# Substitutions in a minibinder against YeeZ

The target was the protein YeeZ from Gammaproteobacteria.

Target sequence: MKKVAIVGLGWLGMPLAMSLSARGWQVTGSKTTQDGVEAARMSGIDSYLLRMEPELVCDSDDLDALMDADALVITLPARRSGPGDEFYLQAVQELVDSALAHRIPRIIFTQLNVCLWRRARHGERNHPA

Starting binder sequence: ETEFGRELDRALKAILREQARKVARLMAALGDRIRSPVIRTRYRRLRPGVTVVVIRFTLRLREVN

All structures and effects on binding described here were computed predictions, and none was measured.

Variant 1. Carrying G5D/Y43F, the binder was predicted to bind worse than its parent, the starting design. Gly5 in the binder's helix and Tyr43 in its first strand had both only grazed target Arg106. Asp5 formed a salt bridge with that arginine while binder Asp9 lost its own, and Phe43 made no lasting contact. The new acid may simply have competed with the old one, although the effects of the two substitutions could not be separated.

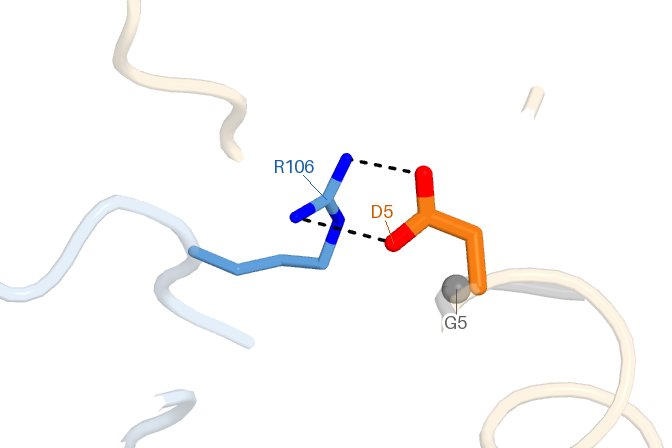
G5D beside target Arg106, with the old side chain in gray, the new one in orange and the target in blue. These views use one predicted model apiece and draw its polar contacts as dashes; the text counts only contacts that most of the models share.

Variant 2. The R47A variant was predicted to associate with the target about as readily as the parent. Arg47, in the binder's first strand, had rested against target Leu100, and alanine gave up that contact. It was probably dispensable because binder Leu46 and Val50 also covered this leucine. The parent was retained.

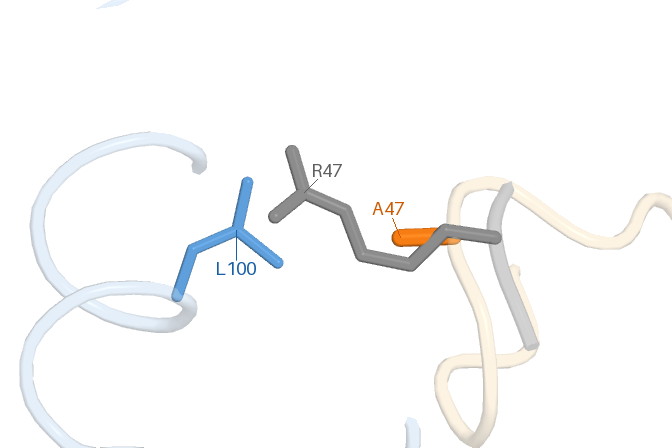
R47A with target Leu100.

Variant 3. The short version for L59F: likely no change in predicted binding. In the binder's second strand, Leu59 had lain against target Val114, whereas Phe59 lay against target Leu112. The backbone hydrogen bonds to target Asn113 and Cys115 persisted. One hydrophobic contact apparently stood in for another, and the substitution was not kept.

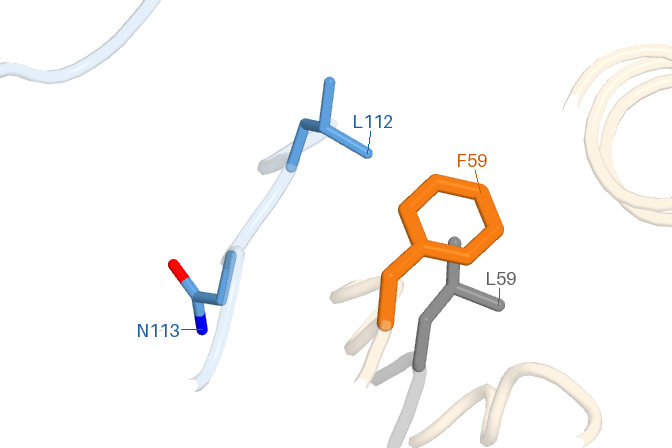
L59F with target Leu112 and Asn113.

Variant 4. The prediction classed I15T as affinity-enhancing. Ile15, in the binder's helix, had touched target Leu16, Ser19 and Leu20, while the smaller threonine met target Leu12, Pro15 and Leu16. Binder Leu12 lost contact with target Ile108, and binder Val23 drew away from target Trp11. Less bulk may have let the helix sit more comfortably, but the contacts did not clearly explain the gain. This variant became the parent.

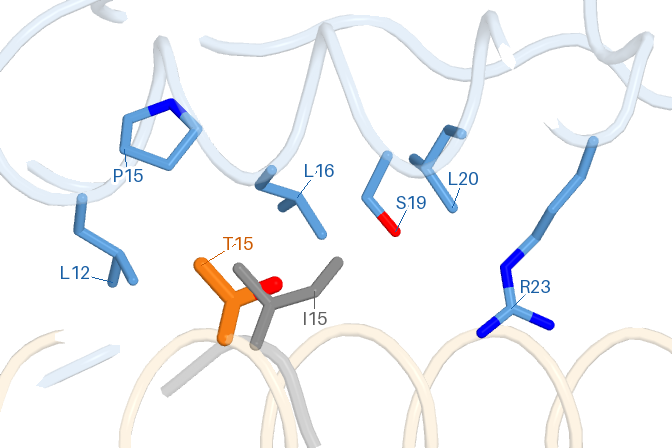
I15T among target Leu12, Pro15, Leu16, Ser19, Leu20 and Arg23.

Variant 5. With G5E, predicted affinity for the target worsened. Where glycine had hardly reached target Arg106, Glu5 lay against it and formed a salt bridge, and binder Asp9 again lost its bridge. This time the substitution stood alone, which suggested that an acid at position 5 displaced a more useful pairing.

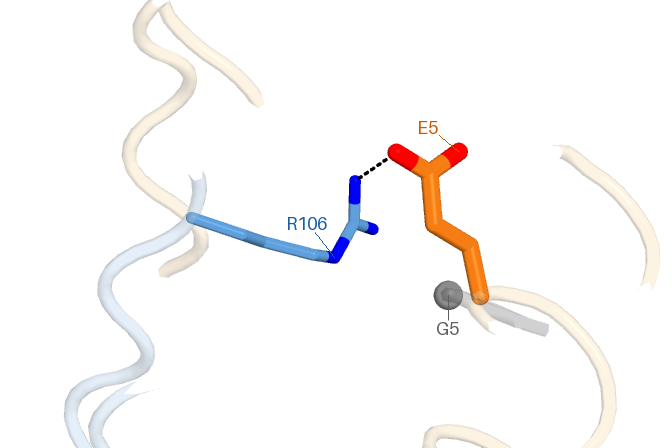
G5E with target Arg106.

Variant 6. Carrying G5D/T58Y, the binder was predicted to bind far worse than the parent. Asp5 once more took target Arg106 from binder Asp9. In the second strand, Tyr58 leaned on target Asn113 as threonine had. The exchanged salt bridge plausibly contributed, but the contacts did not account for so large a drop, and neither substitution was tested alone.

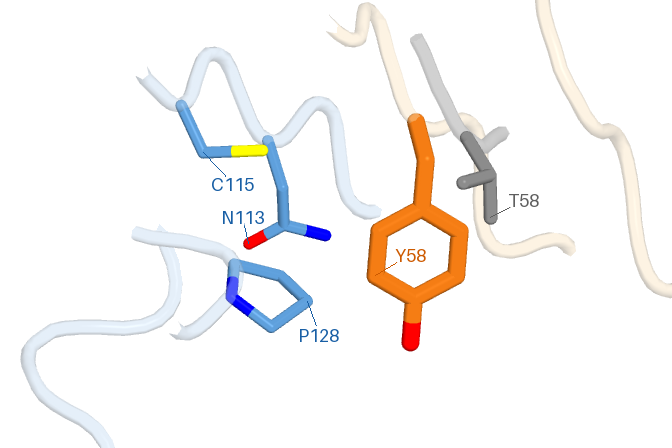
T58Y with target Asn113, Cys115 and Pro128.

Variant 7. The L16K/V23E variant was predicted to associate far less readily than the parent. In the parent's helix, Leu16 had touched target Leu12, and Val23 had lightly brushed target Trp11. The variant could not be placed reliably on the target, so its contacts were unknown. Turning charged side chains toward a hydrophobic surface was a likely cause, since burying a charge costs it its surrounding water.

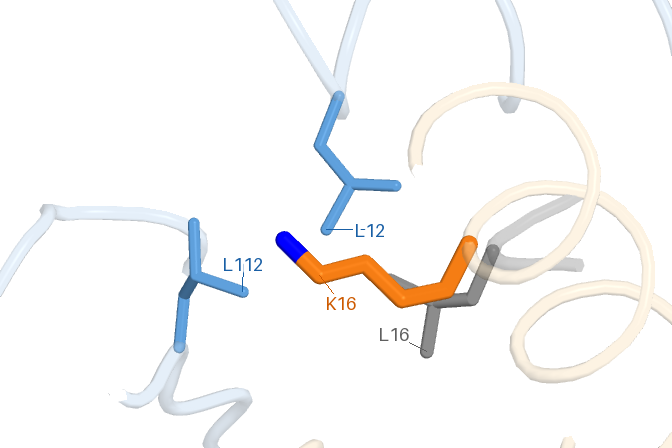
L16K with target Leu12 and Leu112.

Variant 8. The short version for I55S: much weaker predicted binding. Ile55, in the binder's second strand, had packed against target Ile108. Serine kept the backbone hydrogen bonds to target Phe109 and Gln111 but lost that packing. Binder Asp9 also parted from target Arg106, and binder Leu12 from target Leu16. Strand pairing here seemed to need the support of a hydrophobic side chain.

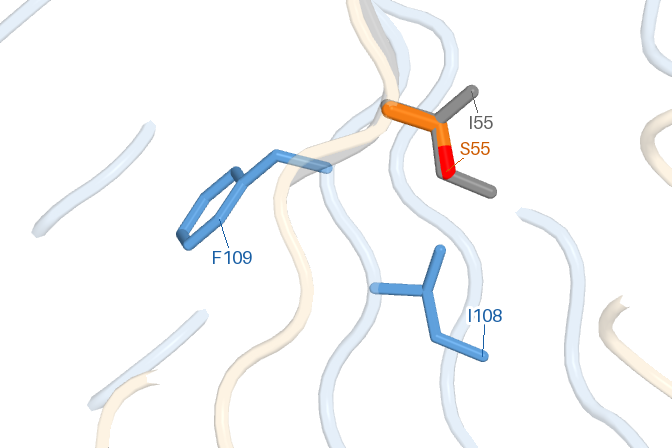
I55S with target Ile108 and Phe109.

Variant 9. The prediction classed R56S as affinity-reducing. Arg56, in the parent's second strand, had only skimmed target Gln111 and Asn113. Serine made a hydrogen bond to Gln111, and binder Val23 regained its contact with target Trp11. These added contacts left the decline unexplained.

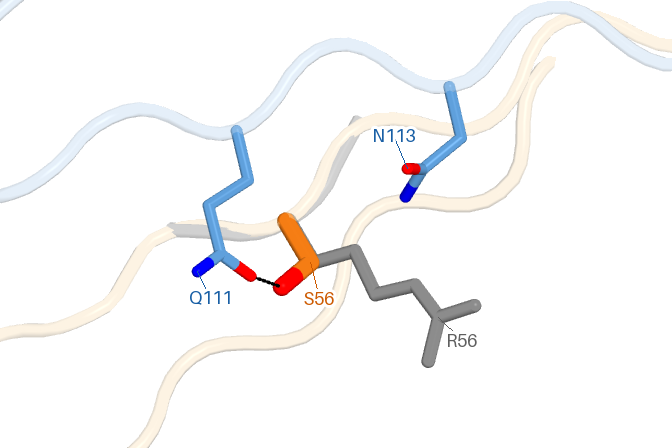
R56S with target Gln111 and Asn113.

Variant 10. With D32F, predicted affinity for the target improved. Asp32, in the binder's first strand, had made no stable contact, whereas phenylalanine reached target Leu116. Binder Leu59 also picked up target Val114. The ring probably helped by covering hydrophobic surface that an acid suited poorly. This variant, carrying I15T/D32F, became the parent.

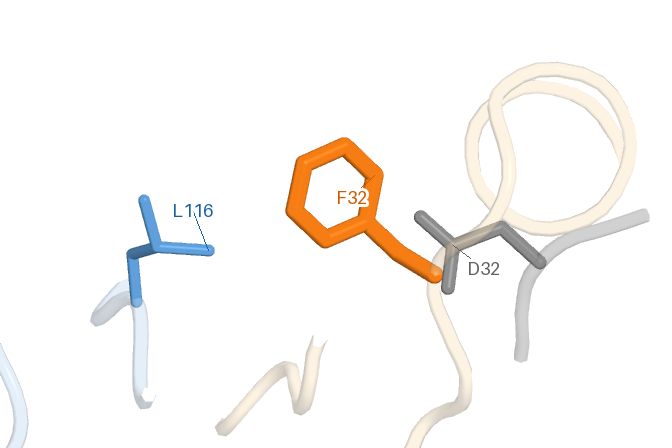
D32F with target Leu116.

Variant 11. Carrying P37F/F57G, the binder was predicted to bind better than the parent. Phe57, in the second strand, had covered target Leu112, and glycine kept only the backbone hydrogen bonds to target Gln111 and Asn113. In the first strand, Phe37 just reached Leu112, where proline had made no lasting contact. From the binder's helix, Leu16 and Ala20 now met target Leu112 and Val23 met target Val114, while binder Val54 and Leu59 lost packing. Removing the ring at position 57 may have made room for the helix, but neither substitution could be credited alone. Both were carried into the new parent.

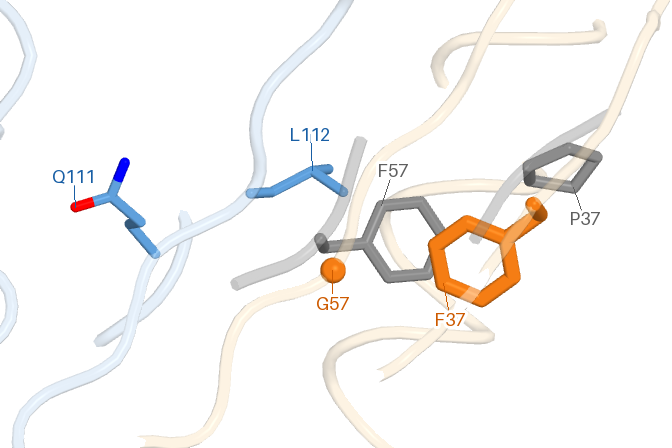
P37F/F57G with target Gln111 and Leu112.

Variant 12. The V64W variant was predicted to associate about as readily as the parent. Neither valine nor tryptophan held a contact from this loop near the binder's C-terminus, so the larger ring apparently had nothing to cover. Binder Asn65 stopped packing against target Arg119 at no evident cost. The substitution was not kept.

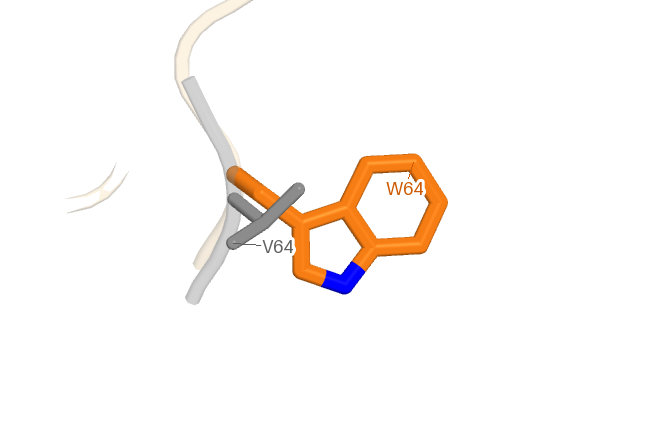
V64W, with no target residue near enough to be drawn.

Variant 13. The short version for F4Y/L46H: weaker predicted binding. Phe4, early in the binder's helix, had nestled among target Lys2, Val4, Trp25, Asp70 and Ala71, and tyrosine retained only Lys2. His46 barely reached target Leu100, which leucine had covered. Both substitutions added polarity where nonpolar side chains had fitted, and either could have caused the loss.

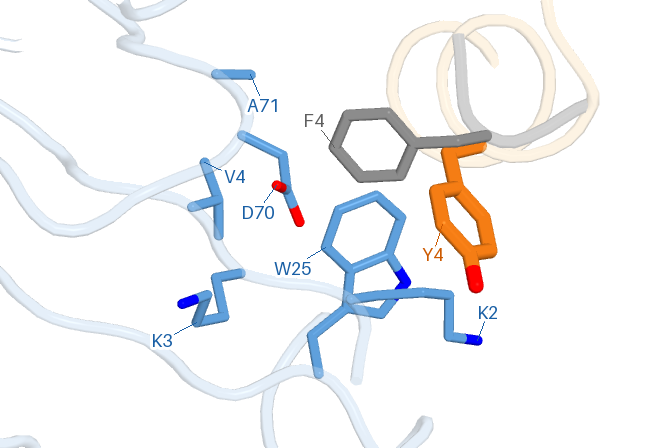
F4Y among target Lys2, Lys3, Val4, Trp25, Asp70 and Ala71.

Variant 14. The prediction classed E7D as affinity-neutral. In the binder's helix, the shorter acid stayed against target Trp25 but lost the salt bridge that Glu7 had made with target Lys2. That bridge therefore seemed to contribute little. The parent was retained.

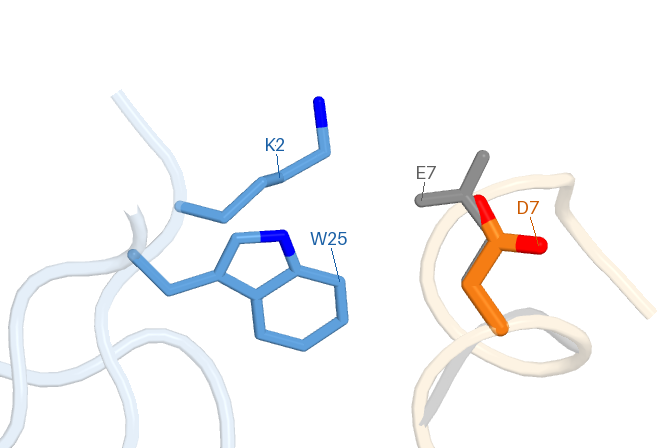
E7D with target Lys2 and Trp25.

Variant 15. With V53M/G57L, predicted affinity for the target worsened. Both second-strand positions kept their backbone hydrogen bonds. Met53 held valine's contact with target Ile108 but not the one with target Arg106, which also lost its bridge to binder Asp9. Leu57 settled on target Leu112, and binder Leu16 lost its contact there. This fitted the idea that a side chain at position 57 competed with the helix, although the longer methionine could also have been responsible.

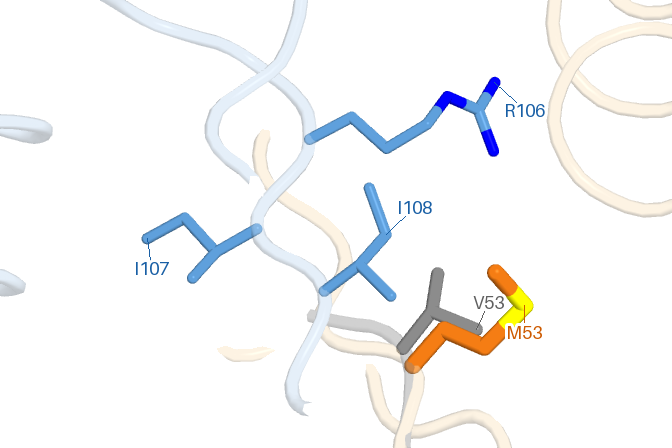
V53M with target Arg106, Ile107 and Ile108.

Variant 16. Carrying E63A, the binder was predicted to bind much like the parent. Glu63, at the end of the second strand, had formed a salt bridge with target Arg121 and a hydrogen bond to the backbone of target Arg119. Alanine lost both but kept the backbone pairing with target Trp117 and the contact with target Arg118. Polar contacts with this target loop appeared dispensable, and the parent was retained.

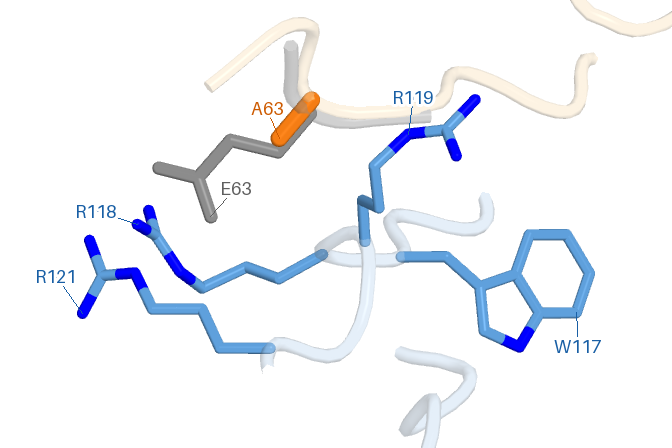
E63A with target Trp117, Arg118, Arg119 and Arg121.

The best design overall was variant 11, which carried I15T/D32F/P37F/F57G and was predicted to bind far better than the starting design.

Final binder sequence: ETEFGRELDRALKATLREQARKVARLMAALGFRIRSFVIRTRYRRLRPGVTVVVIRGTLRLREVN

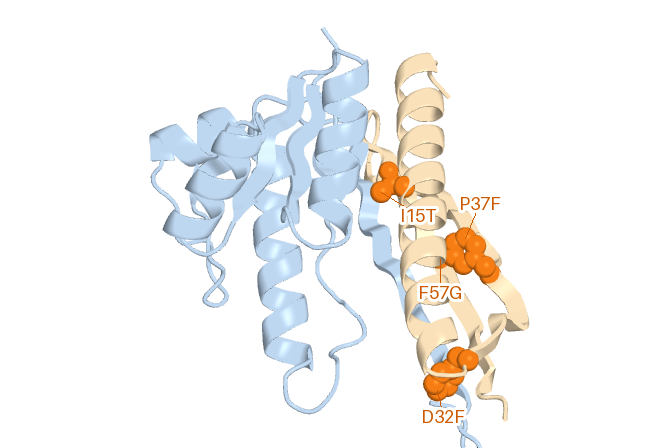
The whole final complex, with the target in pale blue, the binder in pale orange and the side chains that differ from the start as orange spheres.

The predictions favored a binder whose second strand, from Thr51 to Glu63, paired backbone to backbone with the target from Pro105 to Trp117. Hydrophobic side chains flanked that pairing: binder Val53 and Ile55 on target Ile108, binder Leu46 and Val50 on target Leu100, and binder Phe32 and Leu61 on target Leu116. Single substitutions supported nonpolar residues most directly at positions 55 and 32, and favored arginine over serine at 56.

Along the binder's helix, the predictions favored phenylalanine at position 4, threonine over isoleucine at 15, and nonpolar residues at 16 and 23. Glycine at 57, together with phenylalanine at 37, appeared to let the helix reach target Leu112 and Val114. Positions 7, 47, 59, 63 and 64 tolerated the substitutions tried. The predictions argued against an acid at position 5, where it seemed to compete with binder Asp9 for target Arg106, against serine at 55, and against the paired additions of charge at 16 and 23 or polarity at 4 and 46.